Scientist: The target is 2-amino-4-hydroxy-6-hydroxymethyldihydropteridine pyrophosphokinase: MTLAYVALGSNLEQPQQQVRAALAALGHLDGATLLRHSSLYRTAPVGYADQPDFINAVALLDTELPPLRLLDALLALEQRFGRQRSFRNAPRVLDLDLLYYDGVFLEEPRLILPHPRMRERAFVMVPLAEIAAGATLPGVGDIAALAADLAGSGVARLDDESNPNKQEQA

The starting design is a 67-residue minibinder: DSVEERMRRLPDYGEYRKMLERKLEALRSGEMSEEEIYRVIRKAARYYRDVSAERLWRFYQELKRRQ

A model of the two together, with the target as the first chain:
């Protein structure tokens, strides 16, 4: 059993519902257990003009699947969410990115681990720090410090439905 | 200007070219289909500040034509 971090993102239709449904589906993935997940965050698309904001989260899995098999499972899950009508002409419904697999450095055409750009992106590092702030991940670095350096105007936590204190007041 | 000439102006041009050349090798070896390559390029572009998925895909296609 090995720990893995997965990034979730959606910017289509009801992206909050898509990300919440994807988190639930990760909890039922064969060969893996969802240990915890971050809040949802709204993020502006970087360098791409005509896309809506993304909803992002990060999940921690405990898995018995090897890295490439876990990747295959994540890709199959994406397809079930996508209702993919065309791989080029449809907006993306759900992205699942394998970020980190404990004890593994991998450099394959299909998968590089740790993810080579994760430490540079607030939409990954900010949600990741919520659930892993005390960690230093080999090949990535000190998670809390990296997230603090990347805190910016383009990433906002969505507290209303994932924050028990706010929901208690209802 | 060609797609590659525009790409050369980007700070991370070398990284983008290397990544795309590895995808071309995976296509030639049969390890990846072109559909898988498109999907990976599109997902990678979410992490880049200065290049769109469309521009990366066009650059991949230009590199493929040269081989």
């Amino acid at each position: 059993m090995t720990l893995a971090y997965v990034a979730l993102g959606s910017n289509l239709e009801q992206p909050q519902q898509q990300v919440r449904a994807a988190l639930a589906a990760l909890g039922h993935l064969d060969g893996a257990t969802l240990l915890r997940h971050s809040s949802l965050y709204r993020t502006a698309p970087v360098g791409y003009a005509d896309q809506p904001d993304f909803i992002n989260a990060v999940a921690l899995l405990d898995t018995e699947l090897p890295p490439l098999r876990l990747l295959d499972a994540l890709l199959a899950l994406e397809q079930r969410f996508g209702r993919q009508r065309s791989f080029r002409n449809a907006p993306r419904v759900l992205d699942l990115d394998l970020l980190y697999y404990d004890g593994v450095f991998l450099e394959e055409p299909r998968l590089i681990l740790p993810h080579p750009r994760m430490r540079e992106r607030a939409f990954v590092m900010v949600p990741l720090a919520e659930i892993a702030a005390g960690a230093t991940l080999p090949g990535v670095g000190d998670i809390a410090a990296l997230a603090a350096d990347l805190a910016g105007s383009g990433v906002a936590r969505l507290d209303d439905e994932s924050n028990p204190n706010k929901q208690e007041q209802a | 200007d060609s797609v590659e000439e525009r790409m050369r102006r980007l700070p991370d041009y070398g990284e983008y070219r290397k990544m795309l050349e590895r995808k071309l090798e995976a296509l030639r070896s049969g390890e990846m289909s072109e559909e898988e390559i498109y999907r990976v390029i599109r997902k990678a572009a979410r992490y880049y500040r200065d290049v769109s998925a469309e521009r990366l895909w066009r650059f991949y296609q230009e590199l493929k034509r040269r081989q």

How does it sit?

Colleague: The binder's third helix sets Lys43 against target Glu78 and Asp97, and Tyr47 among target Asp97, His115, Arg117, Arg121, Phe123 and Val124. Its second helix lies along the target's Glu107 and Pro109. Every structure and binding outcome here is predicted, not measured.

Scientist: Binder Arg22 forms a salt bridge with target Glu107, while binder Lys23 and Glu31 touch target Pro109. Do Arg22Lys, Lys23Ile and Glu31Phe weaken predicted binding?

Colleague: Yes, so the starting design remains the current lead. Lys22 keeps the bridge, but Ile23 loses a hydrogen bond to the target's Pro109 backbone and Phe31 finds no lasting partner. Either loss may matter.

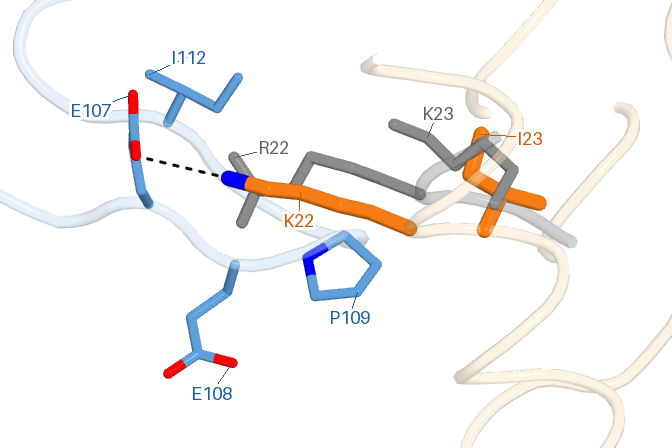
Arg22Lys and Lys23Ile, with old side chains gray, new ones orange, and target Glu107, Glu108, Pro109 and Ile112 blue. Throughout, dashed lines are the polar contacts of just the one model drawn; only those that persist from model to model count as bonds in the text.

Scientist: Binder Lys23 and Glu31 meet target Pro109, and binder Arg42 sits near the like-charged target Arg92. Are Lys23Leu, Glu31Leu and Arg42Lys favourable or unfavourable?

Colleague: Strongly unfavourable in the prediction. The binder cannot be placed reliably, so no contacts explain why.

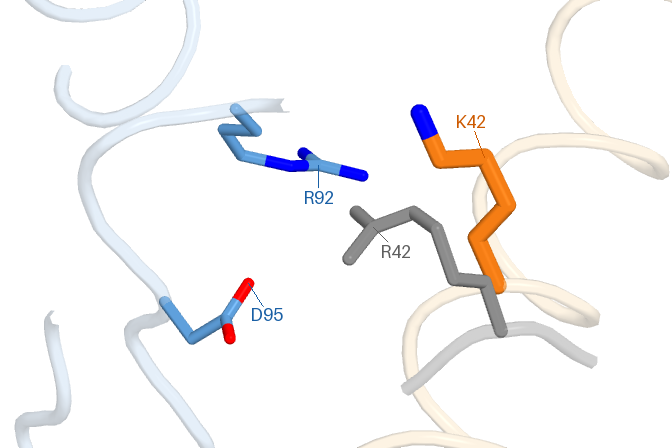
Arg42Lys with target Arg92 and Asp95.

Scientist: Binder Glu35 and Tyr38 rest on target Phe87, and binder Tyr48 on target Arg117. Is Glu35Gln with Tyr38Leu and Tyr48Arg better, worse or a tie?

Colleague: Predicted to be far worse, with no dependable binding position. Arg48 might repel target Arg117, but that is conjecture.

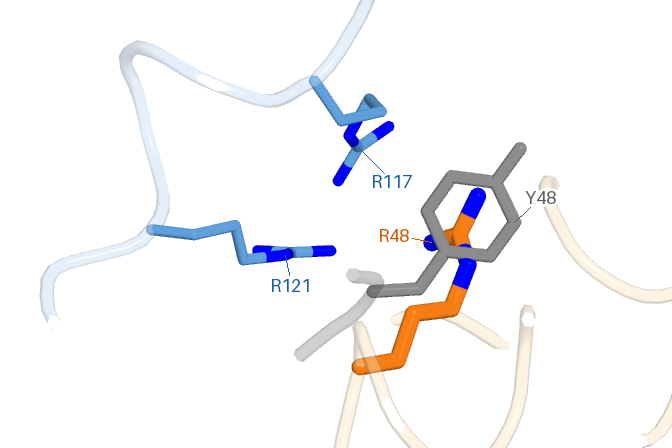
Tyr48Arg with target Arg117 and Arg121.

Scientist: Binder Arg46 lies against target Phe54, binder Tyr47 hydrogen-bonds to target Asp97, and binder Gln61 grazes target Arg88. Do Arg46Asn, Tyr47Trp and Gln61Gly affect binding?

Colleague: They seem to: predicted binding weakens greatly, and the placement is uncertain. Tryptophan is bulkier than tyrosine and lacks its hydroxyl, and glycine tends to loosen helices, so several causes are plausible.

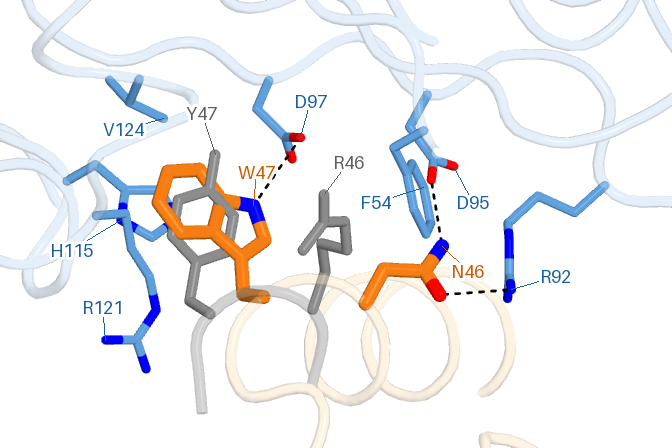
Tyr47Trp and Arg46Asn with target Phe54, Asp95, Asp97, His115 and Arg121.

Scientist: Binder Lys18 has no regular partner, binder Arg22 pairs with target Glu107, and binder Arg49 lies against target Arg121. Would Lys18Arg, Arg22Met and Arg49Glu make it bind any differently from the current lead?

Colleague: Yes, it is predicted to bind more strongly, and this design becomes the current lead. Glu49 forms a salt bridge with target Arg121 and touches target Val46, Met22 rests on target Pro109, and Arg18 stays free. Turning repulsion into attraction probably helps, though no substitution is tested alone.

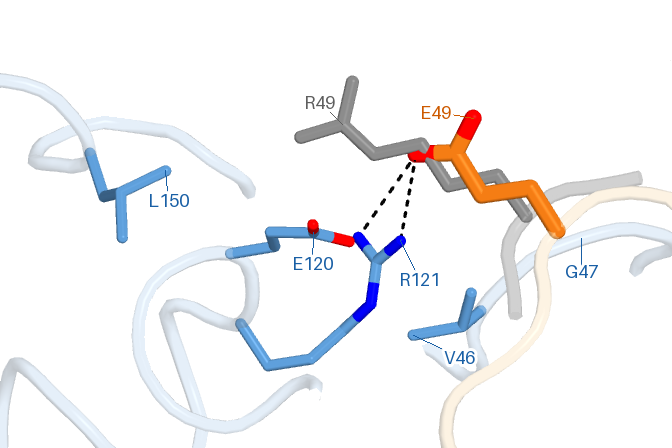
Arg49Glu with target Val46, Gly47 and Arg121.

Scientist: Binder Glu15 pairs with target Arg117, binder Met32 covers target Pro109 and Arg110, and binder Tyr47 fills its pocket by target Asp97. Do Glu15Gln, Met32Glu and Tyr47Gln make a weaker binder?

Colleague: Yes, far weaker by prediction, with no trustworthy pose. Giving up a charge pair, a nonpolar contact and an aromatic ring together probably removes too much.

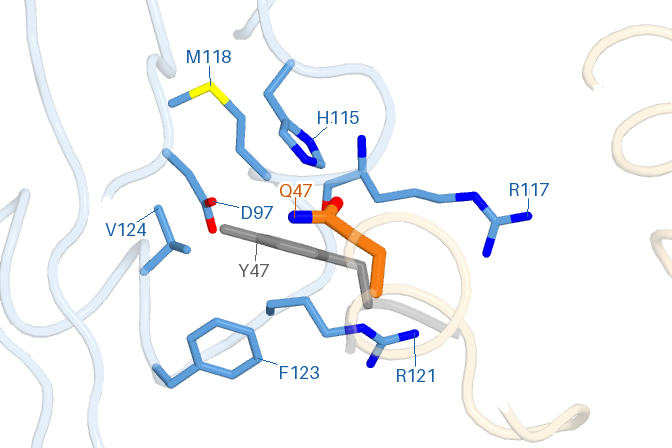
Tyr47Gln, laid onto the earlier design's pose, with target Asp97, His115, Arg121 and Phe123.

Scientist: Binder Glu15 and Arg42 pair with target Arg117 and Asp95 respectively, and binder Tyr47 bonds to target Asp97. Are Glu15Arg, Arg42Tyr and Tyr47His favourable or unfavourable?

Colleague: Very unfavourable, as modelled. The binder shifts, and His47 trades most of the tyrosine's contacts for target Thr43, Pro45 and Phe54. Arg15 faces a like charge at target Arg117, and Tyr42 loses the salt bridge. Each could contribute.

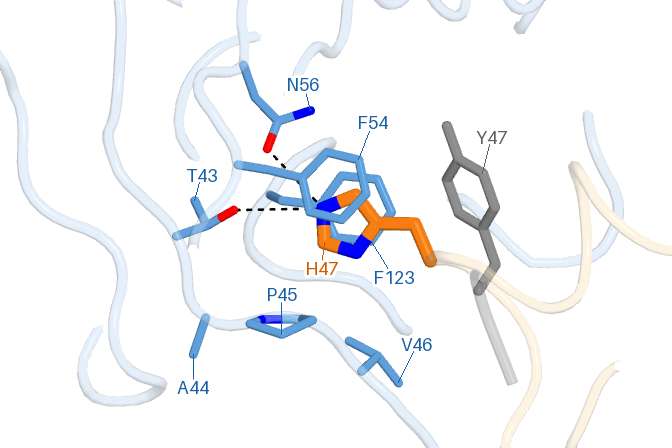
Tyr47His, with the old binder laid onto the new pose, beside target Thr43, Pro45, Phe54 and Phe123.

Scientist: Binder Asp12 pairs with target Arg117, binder Glu36 with target Arg110, and binder Lys43 with target Glu78, Asp95 and Asp97. Is Asp12Met with Glu36Asp and Lys43Tyr better, worse or a tie?

Colleague: Computed to be far worse, and its position is unresolved. A neutral ring probably cannot replace lysine's positive charge among those acids, though the other substitutions may also hurt.

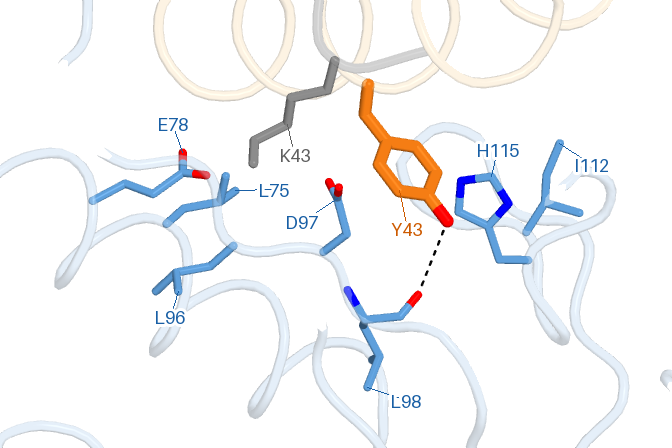
Lys43Tyr with target Glu78, Leu96 and Asp97.

Scientist: Binder Arg39 brushes target Glu78, binder Val40 grazes target Pro109, and binder Tyr48 rests on target Arg117. Do Arg39Asp, Val40Gln and Tyr48Glu affect binding?

Colleague: Apparently: predicted binding weakens sharply. Yet Asp39 pairs with target Arg92, Glu48 with target Arg117 and Arg121, and Gln40 keeps its faint contacts. Target Arg117 loses its packing against both binder tyrosines, 47 and 48, which the new salt bridges may not repay.

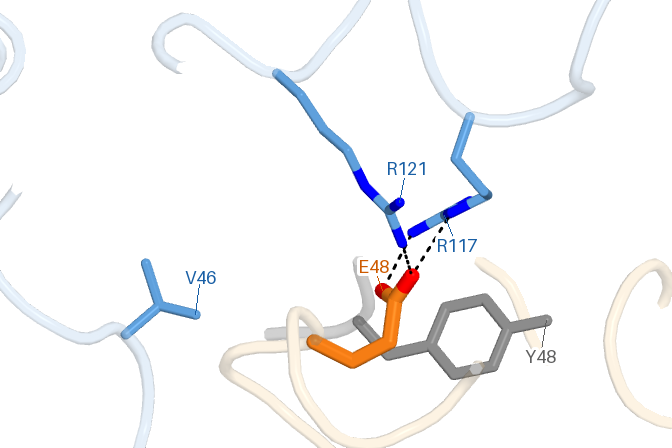
Tyr48Glu with target Val46, Arg117 and Arg121.

Scientist: Binder Met22 touches target Pro109, binder Glu36 pairs with target Arg110, and binder Arg46 contacts target Phe54, Asn56 and Phe123. Would Met22Phe, Glu36Ala and Arg46Leu make it bind differently?

Colleague: Yes, more weakly, the prediction says. Phe22 spreads over target Glu107 to Pro109, but Ala36 loses the salt bridge. Leu46 touches target Phe54 and Asp95 and gives up the hydrogen bond to target Asn56, so it may be too nonpolar for this spot.

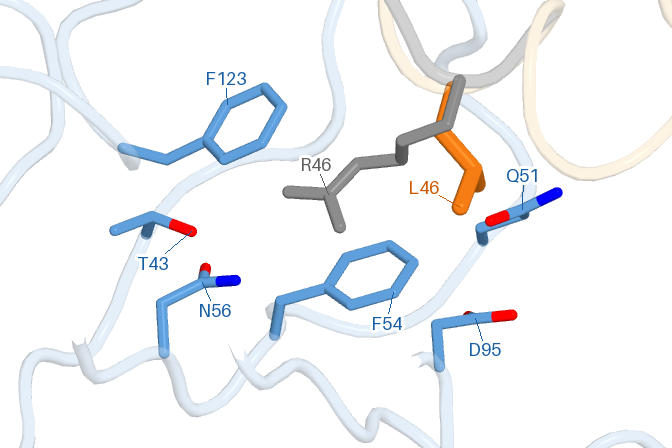
Arg46Leu with target Phe54, Asn56, Asp95 and Phe123.

Scientist: Binder Arg39 skims target Glu78, binder Tyr48 lies on target Arg117, and binder Glu49 pairs with target Arg121. Do Arg39Lys, Tyr48Phe and Glu49Gln make a weaker binder?

Colleague: Yes, it is expected to be weaker. Lys39 gains a salt bridge to target Glu78 and Phe48 keeps the packing, but Gln49 touches target Arg121 without pairing charges. That suggests the acid at binder position 49 matters.

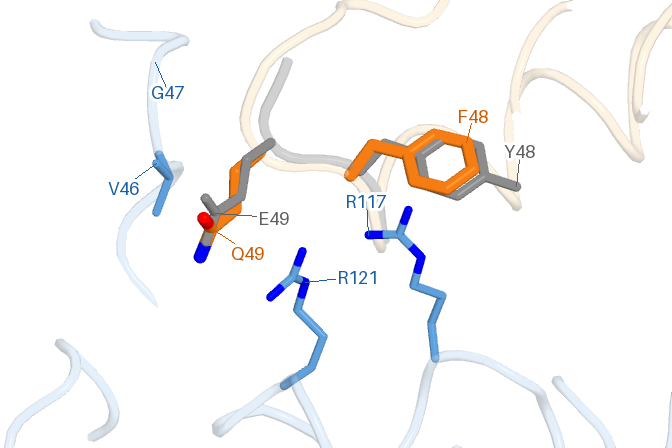
Glu49Gln and Tyr48Phe with target Val46, Arg117 and Arg121.

Scientist: Binder Glu15 pairs with target Arg117, binder Met22 rests on target Pro109, and binder Arg39 brushes target Glu78. Are Glu15Asp, Met22Gln and Arg39Lys favourable or unfavourable?

Colleague: Predicted to be highly unfavourable. Asp15 keeps its bridge, but Gln22 loses hold of the target and Lys39 now lies against target Arg92. Lost packing and charge repulsion are likely costs.

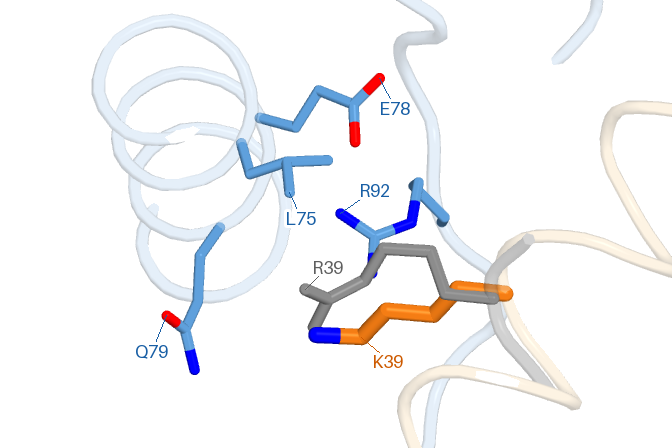
Arg39Lys with target Leu75, Glu78, Gln79 and Arg92.

Scientist: Binder Arg9 has no lasting contact, binder Lys23 bonds to the target's Pro109 backbone, and binder Arg39 grazes target Leu75, Glu78 and Gln79. Is Arg9Lys with Lys23Arg and Arg39His better, worse or a tie?

Colleague: Better by prediction, so it becomes the current lead. His39 hydrogen-bonds to target Glu78, Arg23 keeps the backbone bond, and Lys9 stays free. Binder Arg18 and Met19 now reach target Glu107 and Ile112 respectively, although the salt bridges from binder Glu36 to target Arg110 and binder Lys43 to target Asp95 disappear. The gain may be spread over several contacts.

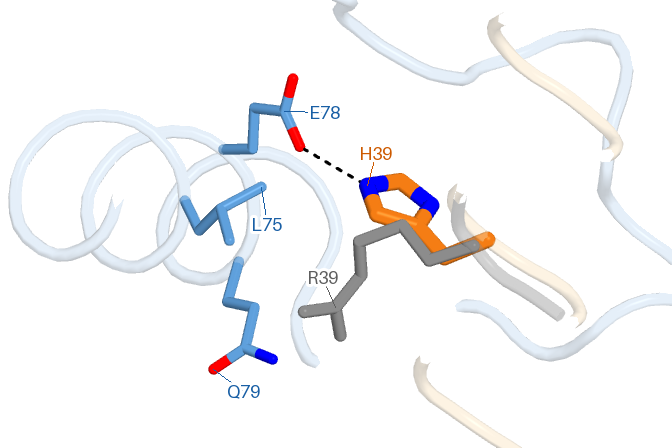
Arg39His with target Leu75, Glu78 and Gln79.

Scientist: Binder Tyr48 leans on target Arg117, while binder Arg55 and Lys64 have no regular target partners. Do Tyr48Glu, Arg55Asp and Lys64Ala affect binding?

Colleague: They seem to: modelled binding weakens greatly. Glu48 bridges target Arg117 and Arg121, but binder Tyr47 loses target Asp97. Disturbing that neighbour may be part of the cost.

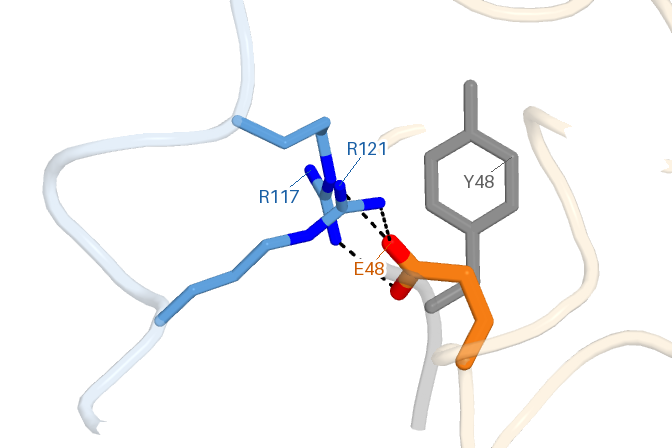
Tyr48Glu with target Arg117 and Arg121.

Scientist: Binder Met19 touches target Ile112, binder Glu21 is free, and binder Tyr48 meets target Arg117. Would Met19Val, Glu21Leu and Tyr48Glu make it bind differently?

Colleague: Yes, far more weakly, as predicted. Val19 keeps its contact, Leu21 makes none, and Glu48 again pairs with both target arginines. The contacts explain little, but Tyr48Glu keeps recurring in poor designs, suggesting an acid is unsuitable there.

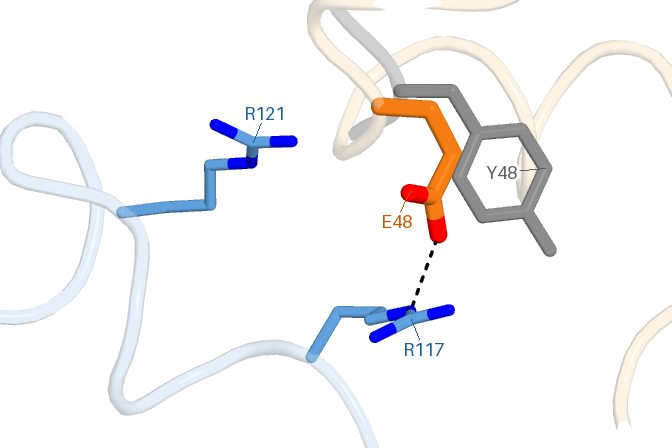
Tyr48Glu beside target Arg117 and Arg121.

Scientist: Binder Met22 covers target Glu108 and Pro109, binder Arg46 contacts target Phe54, Asp95 and Phe123, and binder Tyr47 occupies its pocket by target Asp97. Do Met22Phe, Arg46Lys and Tyr47Asp make a weaker binder?

Colleague: Yes, computed binding is much weaker. Phe22 adds target Glu107, Lys46 pairs with target Asp95 and Asp97, and Asp47 with target Arg121. However, most packing from binder positions 46 and 47 vanishes, as does binder His39's hydrogen bond, probably outweighing those gains.

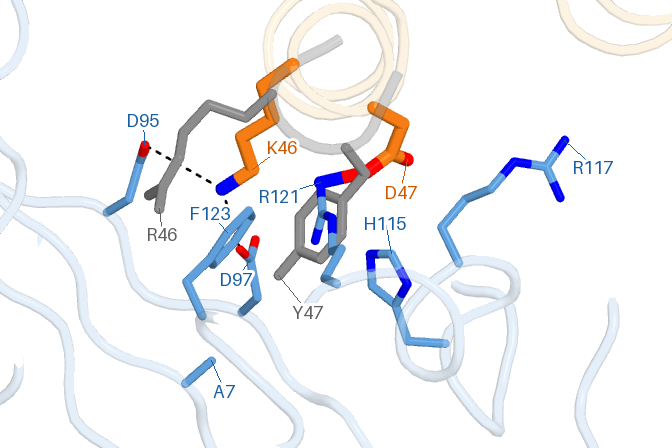
Tyr47Asp and Arg46Lys with target Asp95, Asp97, Arg117, Arg121 and Phe123.

Scientist: Which design is best overall?

Colleague: The one carrying Arg9Lys, Lys18Arg, Arg22Met, Lys23Arg, Arg39His and Arg49Glu. Its modelled interface is confident, and it is predicted to bind far better than the starting design: DSVEERMRKLPDYGEYRRMLEMRLEALRSGEMSEEEIYHVIRKAARYYEDVSAERLWRFYQELKRRQ

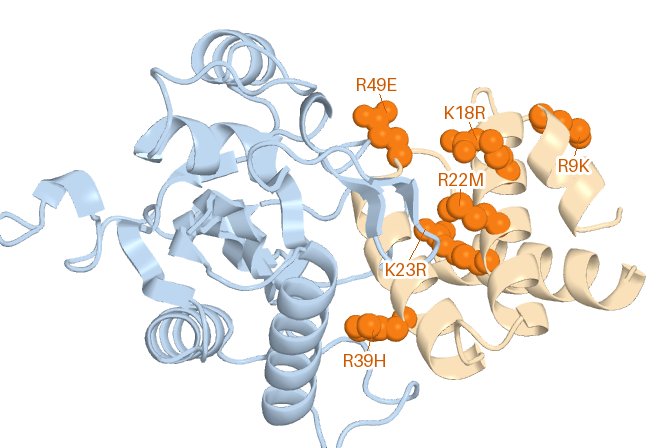
The final complex, with the target pale blue, the binder pale orange and side chains that differ from the start as orange spheres.

Scientist: What does this target want from a binder?

Colleague: Substitutions always come in groups here, so each preference is an inference. At the core, the predictions favour binder Tyr47, with its ring in the pocket and a hydrogen bond to target Asp97. They favour positive Arg42, Lys43 and Arg46 on the binder facing the target's acidic Glu78, Asp95 and Asp97, with binder Arg46 also lying against target Phe54 and Phe123.

Around target Arg117 and Arg121, they favour acids at binder positions 12, 15 and 49, but tyrosine at 48. Near target Pro109, they favour methionines at binder positions 22 and 32 and a long hydrogen-bond donor at 23. Histidine at binder position 39 appears to suit target Glu78.

They disfavour replacing binder Lys43 or Tyr47, putting positive charges beside target Arg117 or Arg121, and trading the ring at binder position 47 or 48 for an acid, even when new salt bridges form.